The target is a deazaflavin-dependent oxidoreductase of the nitroreductase family, from Gammaproteobacteria, or possibly one domain of it. Its binding site draws on helices, strands and loops, mixing aromatic and aliphatic side chains with polar groups and accessible backbone.

Target sequence: MRLPESFIRLMNPIIYLVLATPLRFFFVRTLLALRVLGRATGRSITTPLRFEKSGDAVRCFTSVDTFWWRNVKAAKEVQLLIRGQWYRASAQVTSDDPDVLRPALEHMLRIYPQDAAYQNIRMIAGKPHPDDLQAAARRAVLVDFTLLSA

Starting sequence of the 92-residue minibinder: SEEKLTAEQAFEALLFLLFKAVASGKISTEEAAEILKDIVEVFGKEKGDRELVVKAVNAKVFGGDPEPIKKLLKKAKPSSKLRKILKLLINV

Structure prediction before any mutation:
Amino acid sequence: MRLPESFIRLMNPIIYLVLATPLRFFFVRTLLALRVLGRATGRSITTPLRFEKSGDAVRCFTSVDTFWWRNVKAAKEVQLLIRGQWYRASAQVTSDDPDVLRPALEHMLRIYPQDAAYQNIRMIAGKPHPDDLQAAARRAVLVDFTLLSA
Amino acid sequence: SEEKLTAEQAFEALLFLLFKAVASGKISTEEAAEILKDIVEVFGKEKGDRELVVKAVNAKVFGGDPEPIKKLLKKAKPSSKLRKILKLLINV
């Protein structure tokens, strides 16, 4: 099923083109869709994020360069689409804390090595290059979501 | 410990690098839509081209050096859709 053209233009159209194909089922297990209101535009921002879920705790990474994490930090609630179900969630944002961020990022890259290049991290002998990991950790933003009851 | 992504992981890596290029302003959303179409076609129906792209993505992820990808571009003399994909990997 293809998404309508107007829908694509109003939201991150690359995300919606992927979601309109059968490949979306491959991604459903390990990616969520975050929906948050854009502070500058008043419009919803939707972005895919790699996640690790443990009960009601959902952990994601981004970098200081992305715009949406500031909207998440400012919001009382956001919406997460996880494996076909929408959740309300609150968020705790950690930035500028490499001692926390580095080991957390290293852990995520052990699970999802395909994400390393996005973060400018070389994977040498199956492990993140230490200098690249340190540089990425200095710019990383960790977002810990808590899923809320209805 | 093996330095090899599956085809599915390589597709994911490539897709997120495309998102990164759009988000950073290196390409327009229109250019990205064209490249995404090419990526989907290569992974869906072009077995030989898929293998070349997977090799290029592995070189990007595990090497970080664009030279192996540049060599693939020169040796393979890829079609315009393959050229766009390989250039994305080099420039991101």

All structures and effects here are model predictions, untested by experiment. Each step changes the template, the best design so far, which is initially the starting minibinder. Changes always refer to binder residues.

## Step 1: E12Y, V61L and G63Q

Binder E12, in the first helix, lies against target F27, forms a salt bridge with R50 and hydrogen-bonds to Q114. In the third helix, V61 makes a backbone hydrogen bond with target M123, while G63 has no steady contact.

Judged against the template, these changes confer greatly diminished predicted binding, and no reliable pose emerges. Tyrosine cannot supply the charge that pairs with R50, a plausible cause, although the other changes may contribute.

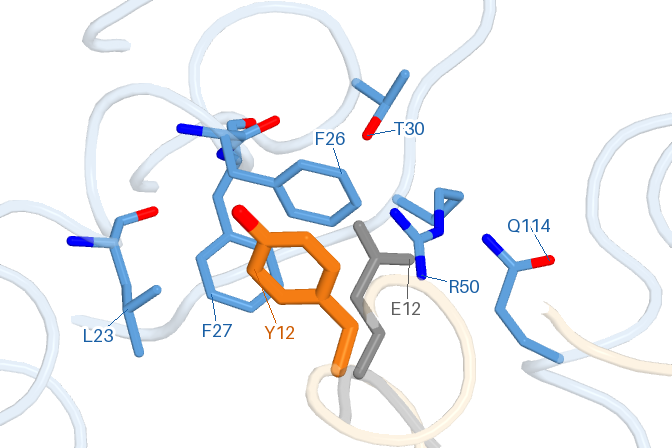
E12Y is overlaid on the template's pose near target F27, R50 and Q114, with the old side chain gray, the new one orange and target residues blue. Only one of the repeated predictions is pictured each time, with dashes for its possible hydrogen bonds; a bond that most other predictions lack is treated as absent in the text.

## Step 2: E8S and F62I

Binder E8 rests against target F26, and F62 against target M123. Were the binder to take on both changes, the predicted result would be a loss of binding.

The pose shifts. S8 only grazes target L23, and I62 makes backbone hydrogen bonds with target A125 and G126. Binder Q9 reaches target F26, but F16 loses target L31, K20 slips off target Y118, and E12 approaches the like charge of target D115. Lost packing and repulsion probably outweigh the new bonds.

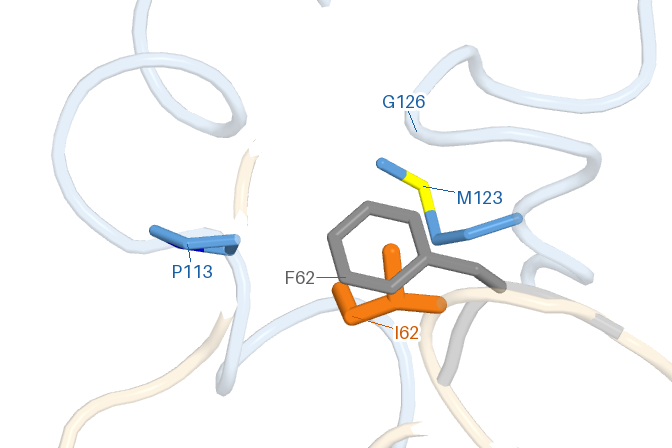
F62I is shown with target P113, M123 and G126.

## Step 3: E12Y and F16I

Binder E12 holds target F27, R50 and Q114, while F16, a helical turn away, sits against target L31 and Y118. The variant is predicted to be strongly affinity-lowering.

Its placement is uncertain. The salt bridge is again impossible, and isoleucine, branched close to the backbone, may suit this helical position poorly. The two effects cannot be separated.

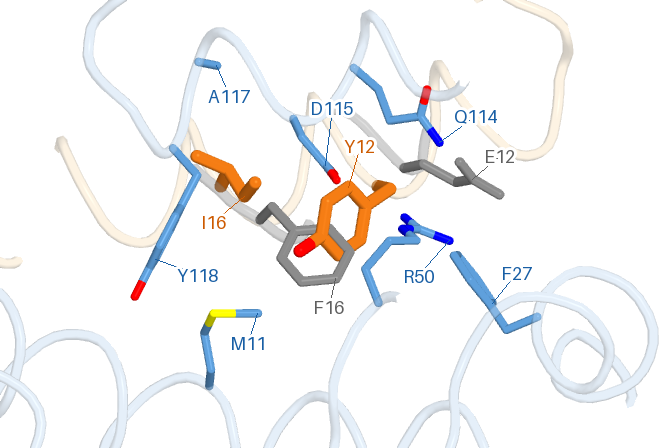
E12Y and F16I are shown with target F27, R50, Q114 and Y118.

## Step 4: E3H, F16A and K60L

Binder E3, in the opening loop, touches target A125. F16 covers target L31 and Y118, and K60 brushes target A117. Incorporating these changes is expected to reduce affinity.

The model finds no dependable pose. Cutting F16 to a methyl group would leave hydrophobic surface uncovered, a reasonable but unproven explanation.

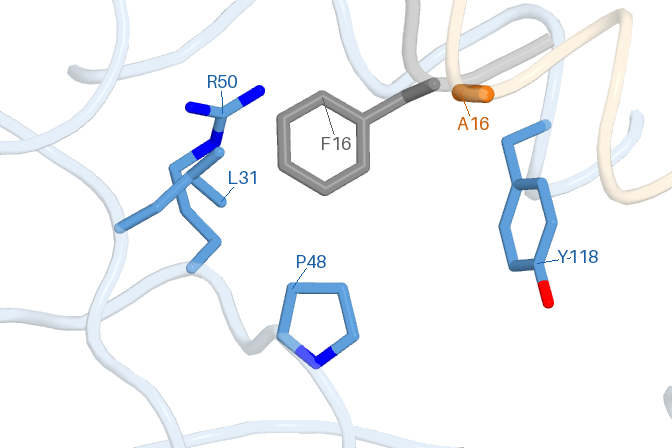
F16A is shown with target L31, P48, R50 and Y118.

## Step 5: L5F, F16N and A32L

Binder L5 nestles against target P113 and Q114, and F16 against target L31 and Y118. A32, in the second helix, has no lasting contact. Once these changes are in the sequence, predicted affinity is much lower.

The binding geometry is unresolved. Asparagine may be too polar for the patch that F16 covers, and the two enlarged side chains could also cause crowding.

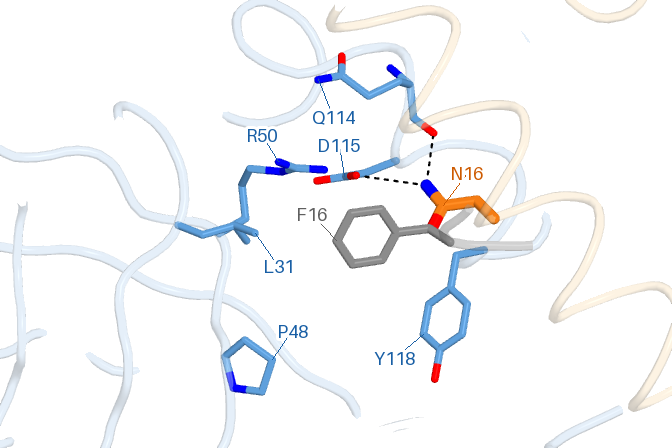
F16N is shown with target L31, P48, R50 and Y118.

## Step 6: A13T, L15K and V61W

Binder A13 meets target Q114, L15 meets target F27, and V61 bonds to the backbone of target M123. Introducing the three changes brings a steep decline in predicted binding.

No trustworthy pose is available to explain it. Added bulk at 13 and 61, or a charge replacing a hydrophobic contact at 15, could each be costly.

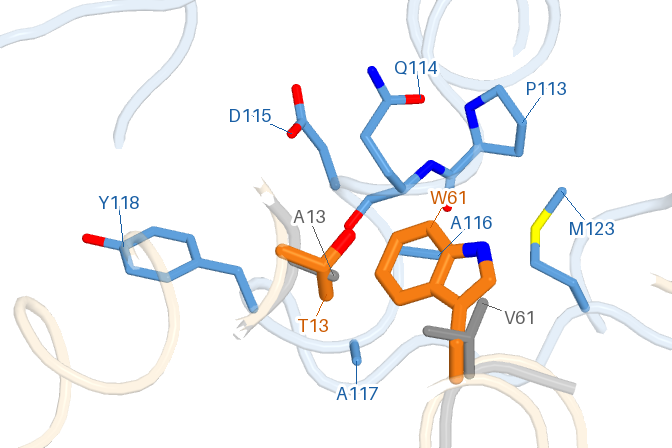
V61W and A13T are overlaid on the template's pose near target Q114, A117 and M123.

## Step 7: S24M, V40I and F62Y

Binder S24 and V40 have no steady hold on the target, while F62 leans on target M123. Relative to the template, the changes confer improved predicted binding.

Y62 keeps the contact with M123, and binder G63 gains a backbone hydrogen bond to the same residue. M24 and I40 still make no steady contact. Better seating against the target loop may explain the gain, but no single change can be credited. All three are carried forward in the new template.

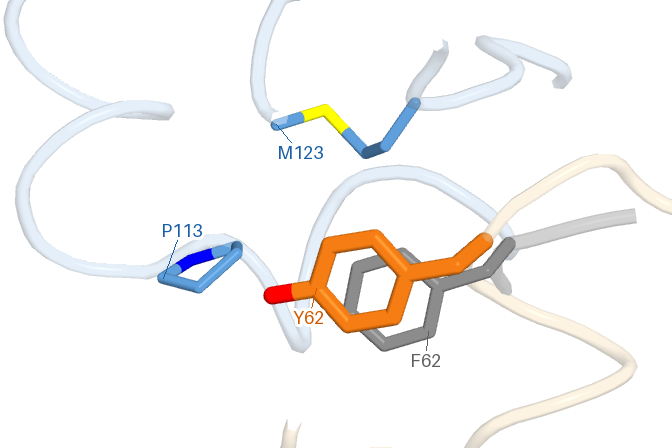
F62Y is shown with target P113 and M123.

## Step 8: E3I, V22D and Y62D

In this template, binder E3 touches target A125 and hydrogen-bonds to the backbone of A125 and G126. V22 contacts target F7, and Y62 target M123. With these changes, the modelled result would be a loss of binding.

I3 lies against target M123 and G126, but its side chain cannot hydrogen-bond. D22 scarcely reaches target M11, and D62 only skims the target loop from M123 to A125. Binder K20 loses its bond to target A117, and T29 leaves target F7. Short, charged aspartates are probably poor substitutes at two nonpolar contacts.

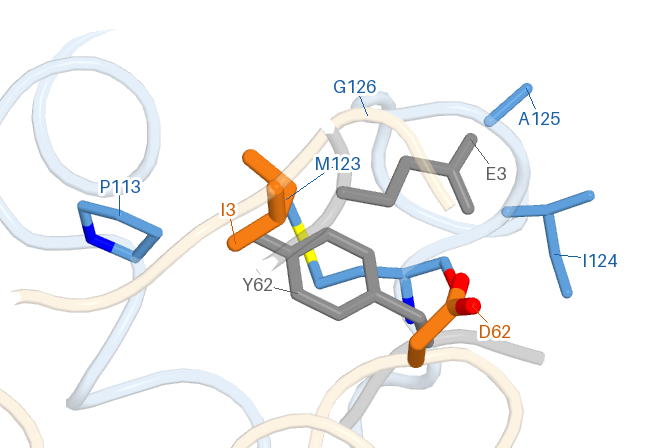
E3I and Y62D are shown with target M123, I124, A125 and G126.

## Step 9: E12R, F16A and K20Y

Binder E12 pairs with target R50, and F16 covers target L31 and Y118. K20 lies along target M1 and Y118, hydrogen-bonding to N120 and the backbone of A117. This variant is predicted to be strongly affinity-lowering.

The binder adopts a different pose. R12 bonds to the backbone of target A20, A16 touches target L17, and Y20 meets target I14 and F27. Reversing the charge opposite R50 while altering two neighboring contacts likely makes the original arrangement untenable.

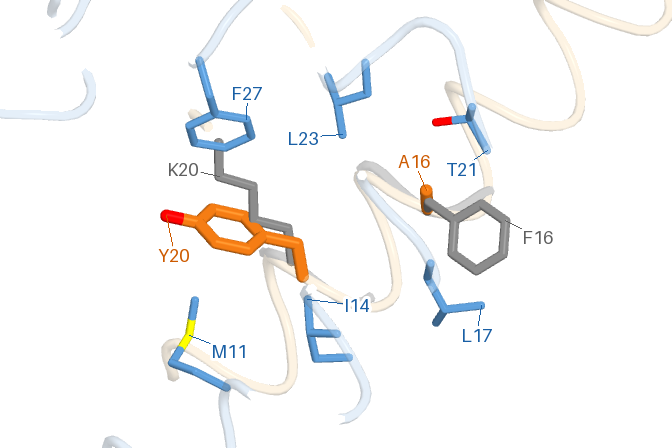
K20Y and F16A are shown with the old binder overlaid on the new pose, near target I14, L17 and F27.

## Step 10: L15Q and L17I

Binder L15 contacts target F27, and binder L17 contacts target A117. Incorporating both changes is expected to reduce affinity sharply.

The pose cannot be assigned with confidence. Glutamine brings polarity to an aromatic contact, while isoleucine moves a branch toward the helix backbone. Either might disturb the fit.

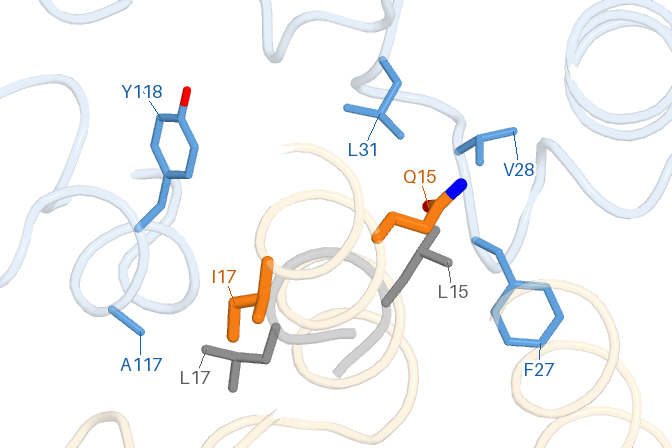
L15Q and L17I are shown with target F27, L31, A117 and Y118.

## Step 11: E3Y and Q9F

Binder E3 hydrogen-bonds to the backbone of target A125 and G126, and Q9 both touches and hydrogen-bonds to target Q114. Once the two aromatic residues are in place, computed affinity is much lower.

Y3 rests on target A125 and G126, and F9 on target F26 and Q114, but neither keeps the former hydrogen bonds. Binder G63 also loses its bond to target M123. Extra nonpolar contact apparently does not repay these polar losses.

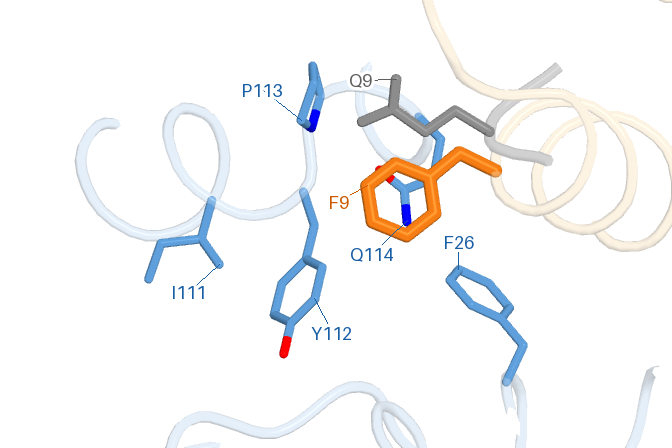
Q9F is shown with target F26, P113 and Q114.

## Step 12: K20M and Y62I

Binder K20 contacts target M1 and Y118 and bonds to A117 and N120, while Y62 lies against target M123. Introducing these changes gives a large decline in predicted binding.

No convincing pose results. Methionine approaches lysine's reach but lacks its hydrogen-bonding amine. Isoleucine at 62 also accompanies the loss in step 2, so removing the ring may matter too.

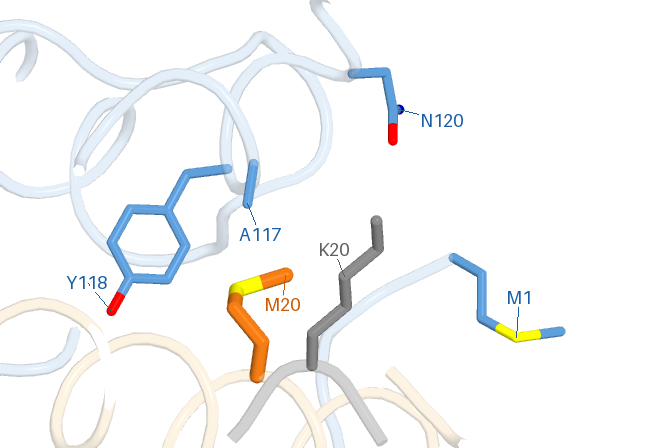
K20M is shown with target M1, A117, Y118 and N120.

## Step 13: Q9E, K20E and V22I

Binder Q9 bonds to target Q114, K20 to target A117 and N120, and V22 touches target F7. Compared with the template, the changes confer greatly diminished predicted binding.

The docking is again uncertain. Both glutamates replace side chains that can donate hydrogen bonds, and at 20 an acid would be poorly matched to a backbone carbonyl. The role of V22I is unknown.

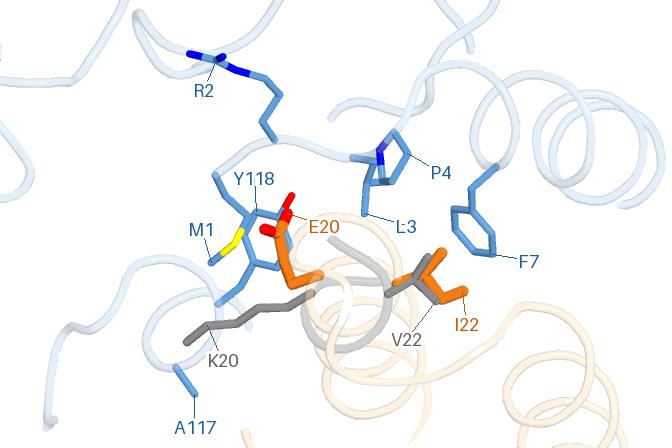
K20E and V22I are overlaid on the template's pose near target M1, F7, A117 and Y118.

## Step 14: E12I and F16S

Binder E12 engages target F27, R50 and Q114, and F16 spans target L31 and Y118. Were the binder to adopt both changes, the predicted result would be a large loss of binding.

I12 touches target F27 and Q114 without the salt bridge or hydrogen bond, and S16 retains only target Y118. Binder E3 and G63 lose their bonds to target G126 and M123, respectively. Weakening the middle of the interface seems to loosen its edge as well.

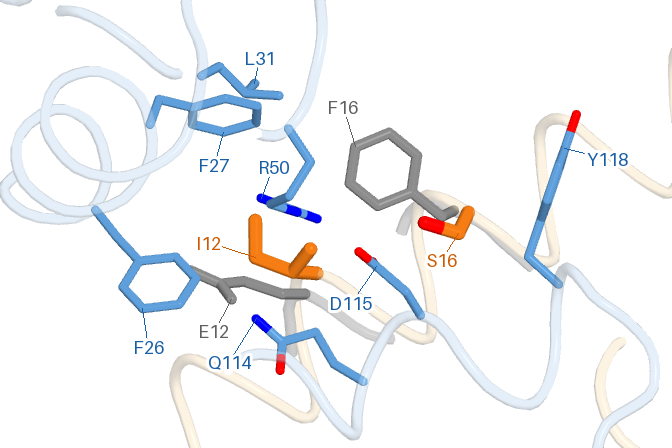
E12I and F16S are shown with target F27, L31, R50, Q114 and Y118.

## Step 15: F16L and A23N

Binder F16 sits against target L31 and Y118, and A23 touches target L3. The variant is predicted to be strongly affinity-enhancing.

The pose shifts. L16 keeps target L31 and Y118 and adds P48 and L49. N23 hydrogen-bonds to target T47, rests against T66 and W68, and makes a backbone hydrogen bond with F67. Binder F19 now meets target P48, and M24 reaches target D65. K20 trades its bonds to target A117 and N120 for one to the backbone of Y118, while T29 leaves target F7.

Leucine may let the helix settle against the target strand while asparagine secures it farther along, though neither change is tested alone. Both are kept.

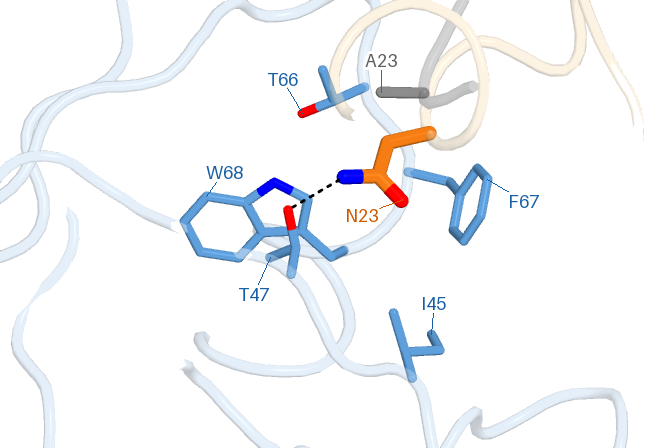
A23N is shown with the old binder overlaid on the new pose, near target T47, T66, F67 and W68.

## What the target favors

The best design comes from step 15 and carries F16L, A23N, S24M, V40I and F62Y. Its modelled interface is confident, and its predicted binding is far better than that of the starting minibinder.

Final sequence: SEEKLTAEQAFEALLLLLFKAVNMGKISTEEAAEILKDIIEVFGKEKGDRELVVKAVNAKVYGGDPEPIKKLLKKAKPSSKLRKILKLLINV

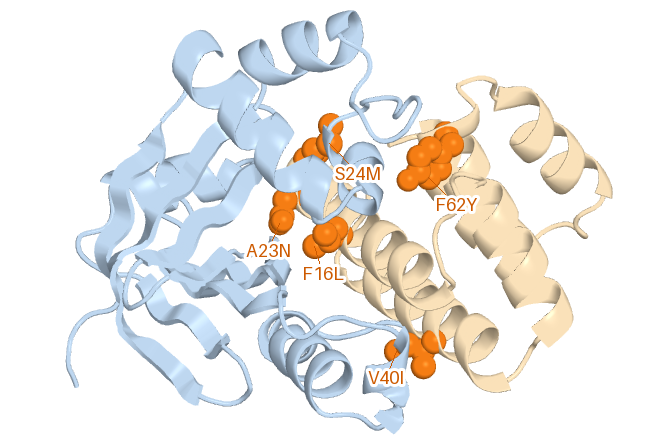
The final complex shows the target in pale blue and the binder in pale orange, with side chains that differ from the start as orange spheres.

The predictions favor an interface centered on the binder's first helix, although the grouped changes make each position's share an inference. Position 12 suits a glutamate facing target R50 and Q114. Position 16 suits a sizeable hydrophobic side chain, best represented by leucine against target L31, P48, L49 and Y118. Lysine at 20 and asparagine at 23 supply hydrogen bonds to target Y118 and T47, respectively.

Around this center, the models favor hydrogen-bonding E3 and Q9 on the binder, facing target G126 and Q114, and an aromatic residue at 62 against target M123. Binder F11, F19, L36 and I40 add hydrophobic packing.

The predictions argue against removing or reversing the charge at 12, placing small, polar or beta-branched residues at 16, losing the amine at 20, or making 15 polar. They also disfavor trading peripheral hydrogen bonds for aromatic bulk, and putting aspartate at the nonpolar contacts of positions 22 and 62.